Designing a minibinder for a bacterial DUF7662 domain

The target is a bacterial protein containing a DUF7662 domain, and the binder is a helical miniprotein of 89 residues.

Target sequence: MAKQPEFKKYLPLEEWFAHQPKRLKEIELSFDQVEEILGAPLPASATKLQTWWTNFHPKIQSHRTAWLNNGWIVAKFDLAARRVKFVQGSVDKKC

Starting binder sequence: SMEKEKIIKKIMKLVKKLAKRISKKKAKKFIKKIEKNLKKLSVEKLKLLLKQAEIYVKVAKNMKSPENVEGLLNNFIIAIFSMLFEDDD

The predicted pose of the binder on its target:
Amino acid sequence: MAKQPEFKKYLPLEEWFAHQPKRLKEIELSFDQVEEILGAPLPASATKLQTWWTNFHPKIQSHRTAWLNNGWIVAKFDLAARRVKFVQGSVDKKC
Amino acid sequence: SMEKEKIIKKIMKLVKKLAKRISKKKAKKFIKKIEKNLKKLSVEKLKLLLKQAEIYVKVAKNMKSPENVEGLLNNFIIAIFSMLFEDDD
Repeated sequence: MAKQPEFKKYLPLEEWFAHQPKRLKEIELSFDQVEEILGAPLPASATKLQTWWTNFHPKIQSHRTAWLNNGWIVAKFDLAARRVKFVQGSVDKKC
Repeated sequence: SMEKEKIIKKIMKLVKKLAKRISKKKAKKFIKKIEKNLKKLSVEKLKLLLKQAEIYVKVAKNMKSPENVEGLLNNFIIAIFSMLFEDDD
């Protein structure tokens, strides 16, 4: 499967993170809220695989750039509860 | 190699900083598991993990809850295993 459609799928999430207040330190979302932001359901891998929610993976990661490019990292997640918590990272792209 | 060992020592110093924020029993388990598996990774992958550990220590300074710090350590372990399994494909 081509990689380009996956990048476009997560652009709404990346835009959502880009518009968060800069003073905000933590964001917790349900998977339902993530799907609302995306305008589409999460893939089965996001609900079944812990590695989907890690912050680094050596392979190309289209979905992780949605939060990483905006200086956010996943602090914790719960697949059974369908929740994820993001915290501000130290990505220097922001001022 | 000596470069590999130096990077692992740097990572473990940062991991131990995070581990001070959780119970001693859990900290000991995280430290042992992380160090064992770091030794299996290439220098390239270790450099990525060092950068991640540096970020986690900085972020953890703003965390009040040991649960959130434990989450970062668990995320770190999952990332290590993801990198280990990459060679089995």

The target site spans a helix carrying Gln50 and Thr51, the loop from Thr54 to Pro58, and strands that include Ile73 to Phe77 and Lys85 to Gln88. Every structure and every effect on binding here comes from computation, not experiment. Each variant makes replacements in the parent, the best binder so far.

1. The first variant carries K58Y in the binder's third helix and I78M in its fourth. The starting binder has no reliable placement on the target, so neither old residue has known contacts. How would you describe the predicted impact on binding? Negligible, most likely. The binder still finds no settled position, and the parent stays.

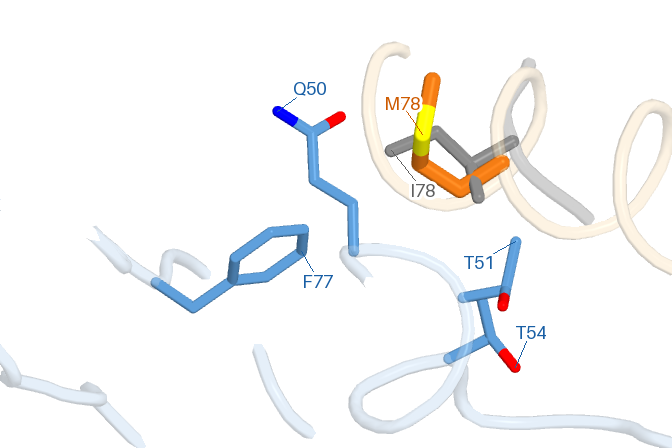
I78M is shown near target Gln50, Thr51, Thr54 and Phe77, with the old side chain gray, the new one orange and target residues blue. Each close-up shows one of several predicted models, with close polar atoms joined by dashes; only those that persist from model to model count as bonds in the text.

2. E67D and N68T change neighbours in the fourth helix, again with no known contacts. Is it correct to say that this variant outperforms the parent? Yes, it is predicted to, and it becomes the parent. The binder now has a defined placement, with Thr68 hydrogen-bonding to target Lys85 and Asp67 grazing target Lys76. Pairing oxygen-bearing side chains with these lysines may help locate the helix, though neither replacement can take the credit alone.

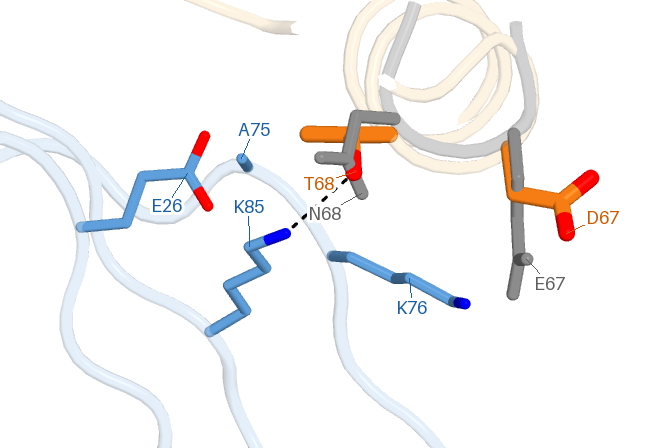
N68T and E67D are shown with target Glu26, Ala75, Lys76 and Lys85.

3. G71F and N75V alter the fourth helix, where Gly71 brushes target Ala75 and Asn75 lightly touches target Trp53, Thr54, Asn55, Val74 and Phe77. Do they weaken or strengthen the grip? They weaken it greatly in the prediction, and the parent stays. No dependable complex forms. A ring may not fit where glycine sat, and valine lacks asparagine's hydrogen-bonding amide; either could be responsible.

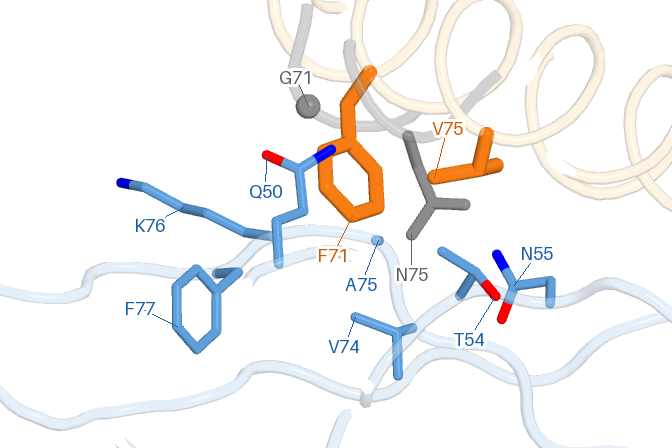
N75V and G71F are shown with target Thr54, Asn55, Val74, Ala75 and Phe77.

4. G71Q replaces the same glycine beside target Ala75, while M83F replaces a methionine resting on target Phe56 and Pro58. How would you rate this pair? Very harmful to predicted binding, so it is dropped. The binder loses its placement. Both variants that add a side chain at position 71 have done so, which suggests limited room there.

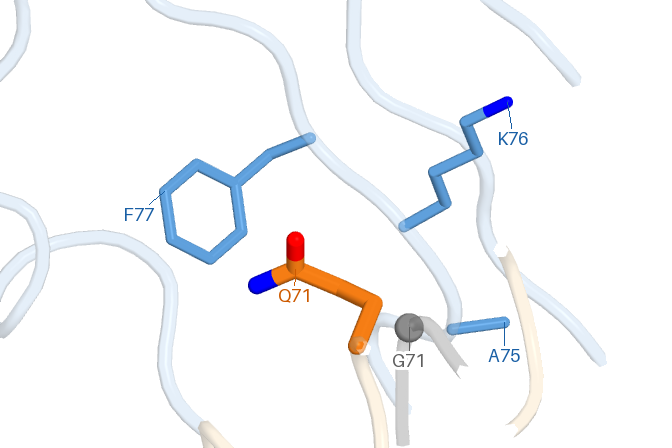
G71Q is shown with target Ala75, Lys76 and Phe77.

5. M83F returns, at the contact with target Phe56 and Pro58, now with I55E in the third helix, where Ile55 skims target Ile73 and Gly89. What is the expected impact on binding? Negligible, and the parent stays. Glu55 hydrogen-bonds to the backbone of target Ser90, and Phe83 keeps only the Phe56 contact. Since M83F is tolerated here, G71Q looks the likelier cause of the previous loss.

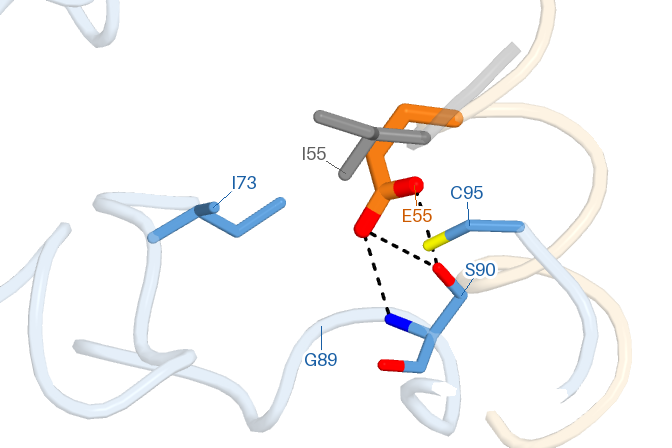
I55E is shown with target Ile73, Gly89, Ser90 and Cys95.

6. Q52M and M83E replace residues that both lean on target Phe56, Gln52 from the third helix and Met83 from the fourth, the latter also meeting Pro58. Does this variant outperform the parent? No, it is predicted to underperform and is set aside. Its placement is uncertain. A charged glutamate probably suits that nonpolar patch poorly, although losing Gln52 may matter too.

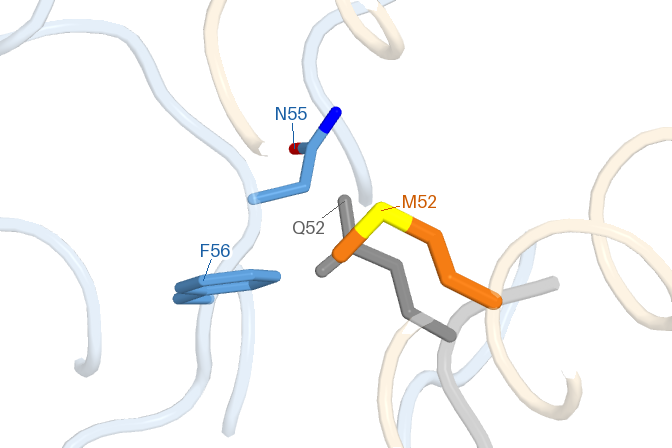
Q52M is shown with target Asn55 and Phe56.

7. I78V shortens a side chain lying against target Gln50, Thr51, Thr54 and Phe77, and E86L replaces a loop glutamate touching target Pro58. Does the grip weaken or strengthen? It strengthens in the model, and both replacements are carried forward. Val78 keeps its contacts except Phe77, while Leu86 makes no lasting contact. The contacts do not explain the gain.

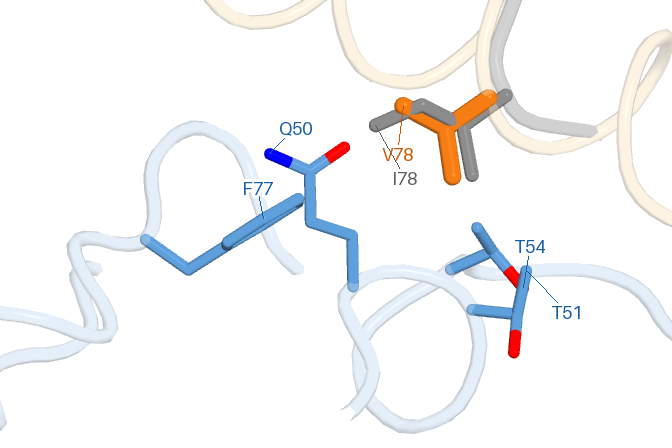
I78V is shown with target Gln50, Thr51, Thr54 and Phe77.

8. L72Y changes a fourth-helix leucine that sits against target Ala75 and shares a backbone hydrogen bond with it. D88I changes a loop residue with no regular target contact. How do they rate? Very harmful to predicted binding, and the parent stays. No reliable complex remains. A backbone hydrogen bond needs a close approach, which a bulky tyrosine might obstruct.

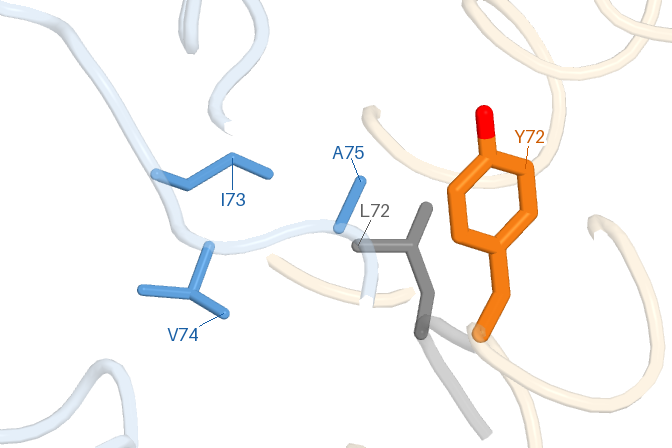
L72Y is shown with target Ile73, Val74 and Ala75.

9. D67P and N74E fall in the fourth helix, where Asp67 just reaches target Lys76 and Asn74 has no consistent partner on the target. How would you describe their impact? Strongly negative in the prediction, so neither is kept. The placement is lost. Proline removes a charge near the lysine and constrains the backbone, but the new glutamate could equally be responsible.

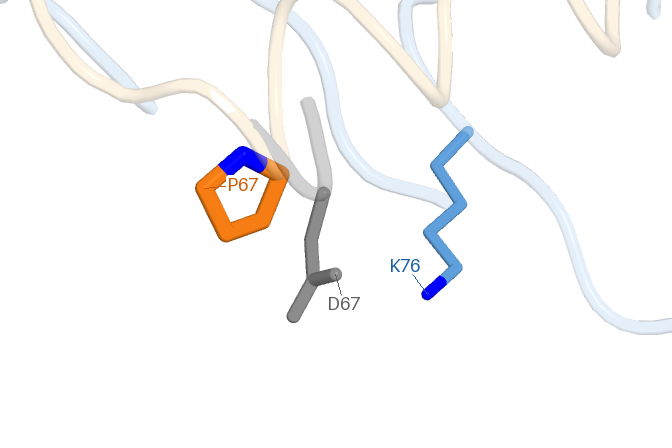
D67P is shown with target Lys76.

10. L72Y appears again at the backbone contact with target Ala75, this time with M83L, where methionine lies on target Phe56. Is this variant ahead of the parent? No, it is predicted to fall far behind, and the parent stays. Again the binder has no settled position. The same result with different companions points toward Tyr72, without clearing either companion.

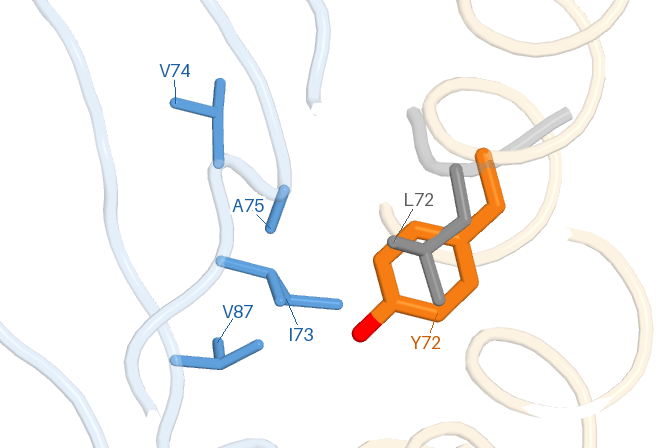
L72Y is shown with target Ile73, Val74, Ala75 and Val87.

11. Y56F removes the hydroxyl from a third-helix tyrosine that hydrogen-bonds to target Asn55 and presses against Asn55 and Ile73. M63D replaces a loop methionine lying on target Val87. Weaker grip or stronger? Much weaker by prediction, and the pair is dropped. No trustworthy complex emerges. Losing the hydrogen bond, putting a charge beside valine, or both could account for this.

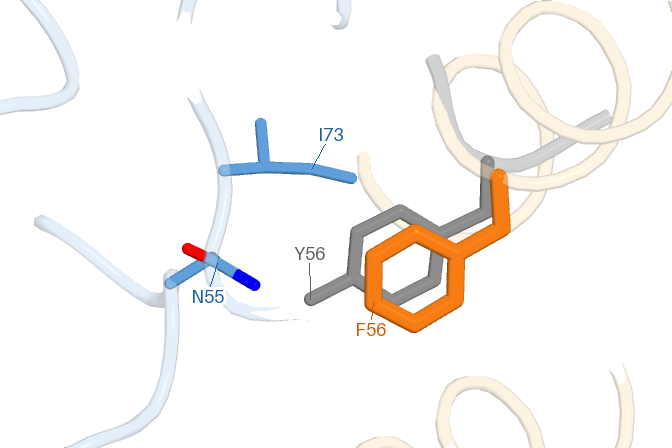
Y56F is shown with target Asn55 and Ile73.

12. I55K replaces an isoleucine touching target Ile73, and V78I restores the original residue where valine meets target Gln50, Thr51 and Thr54. How would you rate the change to predicted binding? Neutral, most likely, and the parent stays. Lys55 only grazes target Leu68 and Ile73, while Ile78 regains target Phe77. Position 55 has now accepted either charge, suggesting that it is fairly exposed.

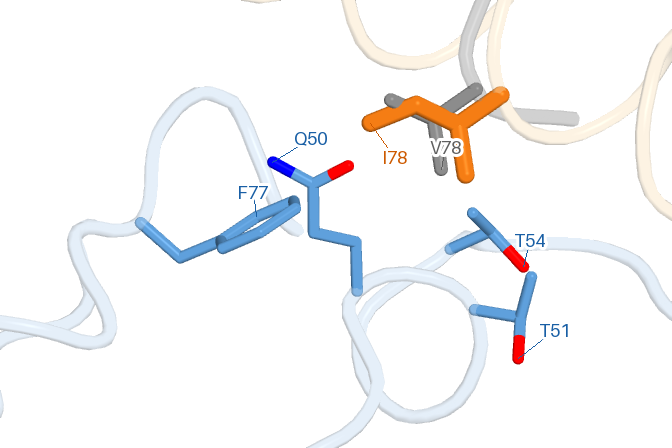
V78I is shown with target Gln50, Thr51, Thr54 and Phe77.

13. Q52L and V59Q alter the third helix, where Gln52 meets target Phe56 and Val59 nestles among target Ile73, Val87 and Gly89. What impact do you expect? A large loss of predicted binding, so the parent stays. The binder is no longer reliably placed. Glutamine may be too long and polar for valine's niche, though Gln52 has also been removed in two variants that fared badly.

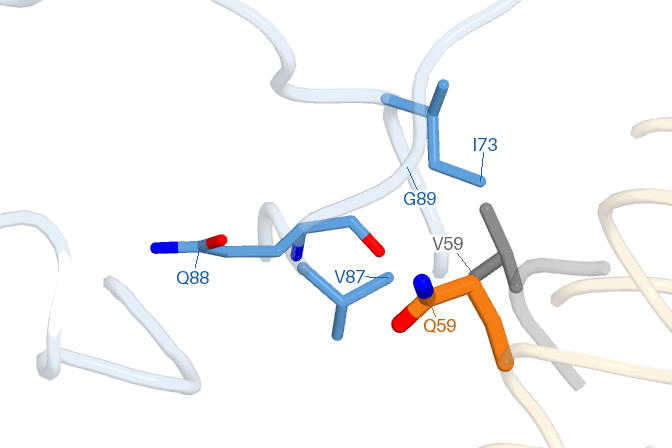
V59Q is shown with target Ile73, Val87, Gln88 and Gly89.

14. L49M changes a third-helix residue with no persistent target contact, and A79T enlarges a fourth-helix alanine touching target Thr54. Does this variant outperform the parent? Yes, in the prediction, and it becomes the new parent. Thr79 now rests on target Phe56, while Met49 remains out of steady contact. Threonine's extra reach toward the ring may help, but an indirect effect of Met49 is also possible.

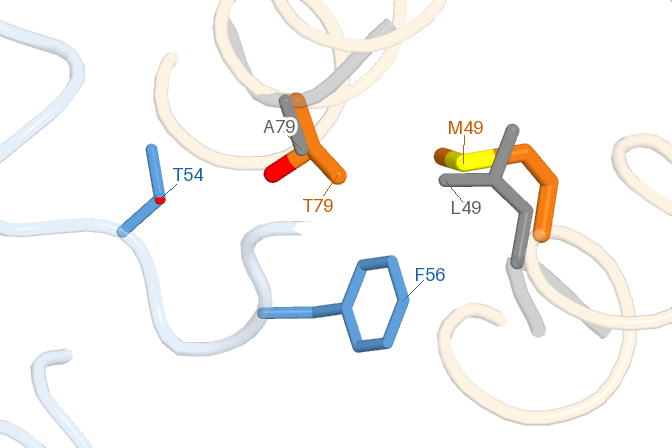
A79T and L49M are shown with target Thr54 and Phe56.

15. L72Q makes the leucine against target Ala75 polar, and D88E lengthens a loop aspartate that has no stable target contact. Do they loosen or tighten the grip? They loosen the modelled grip sharply and are discarded. The placement disappears. Like tyrosine, glutamine may be too long or polar for this close contact, although position 88 changes too.

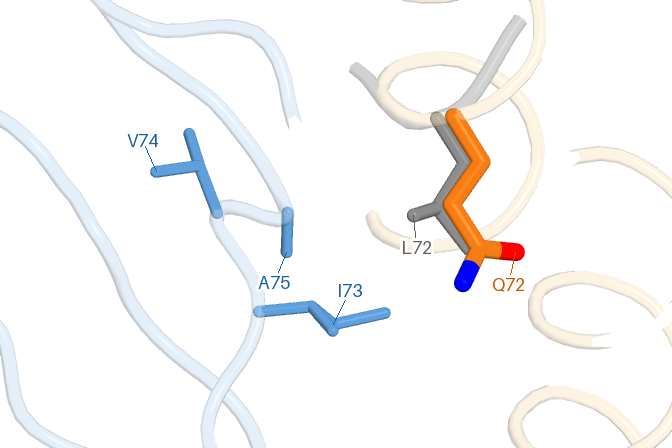
L72Q is shown with target Ile73, Val74 and Ala75.

16. V59F and G71Y introduce rings where Val59 meets target Ile73, Val87 and Gly89 and where Gly71 skims target Ala75 and Lys76. How do they rate? Very harmful to predicted binding, and the parent stays. No dependable complex forms. Every variant enlarging either position has fared this way, consistent with crowding against the target's strands.

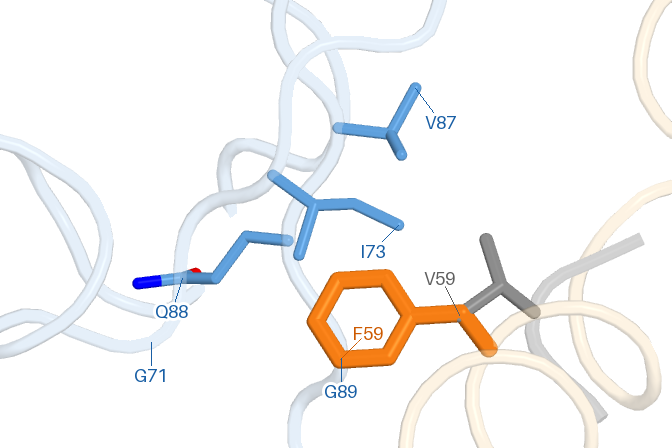
V59F is shown with target Gly71, Ile73, Val87, Gln88 and Gly89.

17. M63I replaces the loop methionine touching target Glu26 and Val87, and I77T replaces a fourth-helix residue with no steady target partner. How would you describe the predicted impact? Positive, and both are kept. Ile63 retains only Val87, and Thr77 makes no lasting contact. Elsewhere, binder Thr68 settles against target Lys85 and binder Ser82 leaves target Thr51. Unlike the earlier aspartate, isoleucine keeps position 63 nonpolar, which may explain its acceptance more readily than the gain.

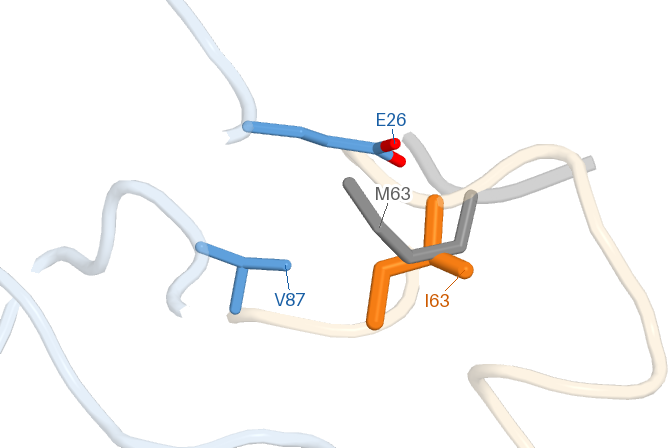
M63I is shown with target Glu26 and Val87.

18. L48V shortens a third-helix leucine on target Phe56, and L72A shortens the leucine that touches and backbone-bonds to target Ala75. Does this variant outperform the parent? Yes, it is predicted to, and both replacements are kept. Val48 still meets Phe56, and Ala72 keeps the hydrogen bond without the packing. Binder Asn62 now touches target Lys25 and hydrogen-bonds to the backbone of target Gln88, while binder Ser82 regains target Thr51. Smaller side chains may let the helices settle closer, though their separate contributions are unknown.

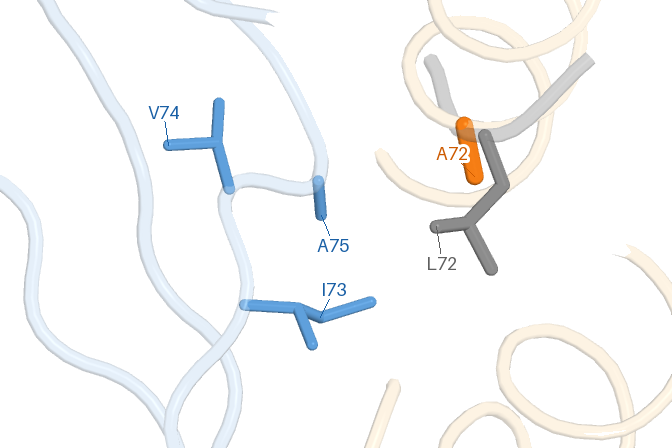
L72A is shown with target Ile73, Val74 and Ala75.

This last variant is the best overall, with a confidently modelled interface and far better predicted binding than the start. It carries L48V, L49M, M63I, E67D, N68T, L72A, I77T, I78V, A79T and E86L.

Final binder sequence: SMEKEKIIKKIMKLVKKLAKRISKKKAKKFIKKIEKNLKKLSVEKLKVMLKQAEIYVKVAKNIKSPDTVEGALNNFTVTIFSMLFLDDD

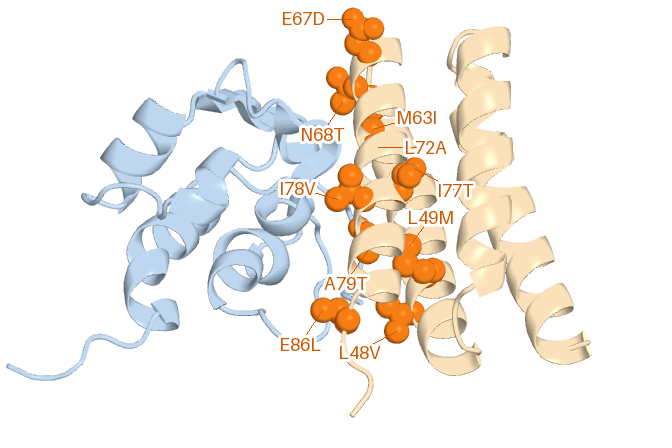
The final complex is shown with the target pale blue, the binder pale orange and the side chains that differ from the start as orange spheres.

So what does this target want? Along its strands, the predictions favor small binder residues: glycine at 71, alanine at 72 with its backbone bonded to target Ala75, and valine at 59 among target Ile73, Val87 and Gly89. They also favor nonpolar isoleucine at 63, against target Val87.

Around target Phe56, they favor uncharged packing from binder Val48, Gln52, Thr79 and Met83. Nearby, binder Val78 covers target Gln50, Thr51 and Thr54, and binder Leu86 ends up against target His57 and Pro58.

The favored polar anchors are binder Tyr56 to target Asn55, binder Thr68 to target Lys85, binder Asn62 to the backbone of target Gln88, and binder Asn75 to the backbone of target Trp53 and Val74.

Binder position 55 appears forgiving. The predictions discourage larger side chains at 59 and 71, long polar or aromatic ones at 72, negative charge at 63 or 83, and removing the hydrogen-bonding groups at 56 and 75. Because the replacements all come in pairs, each of these preferences remains an inference.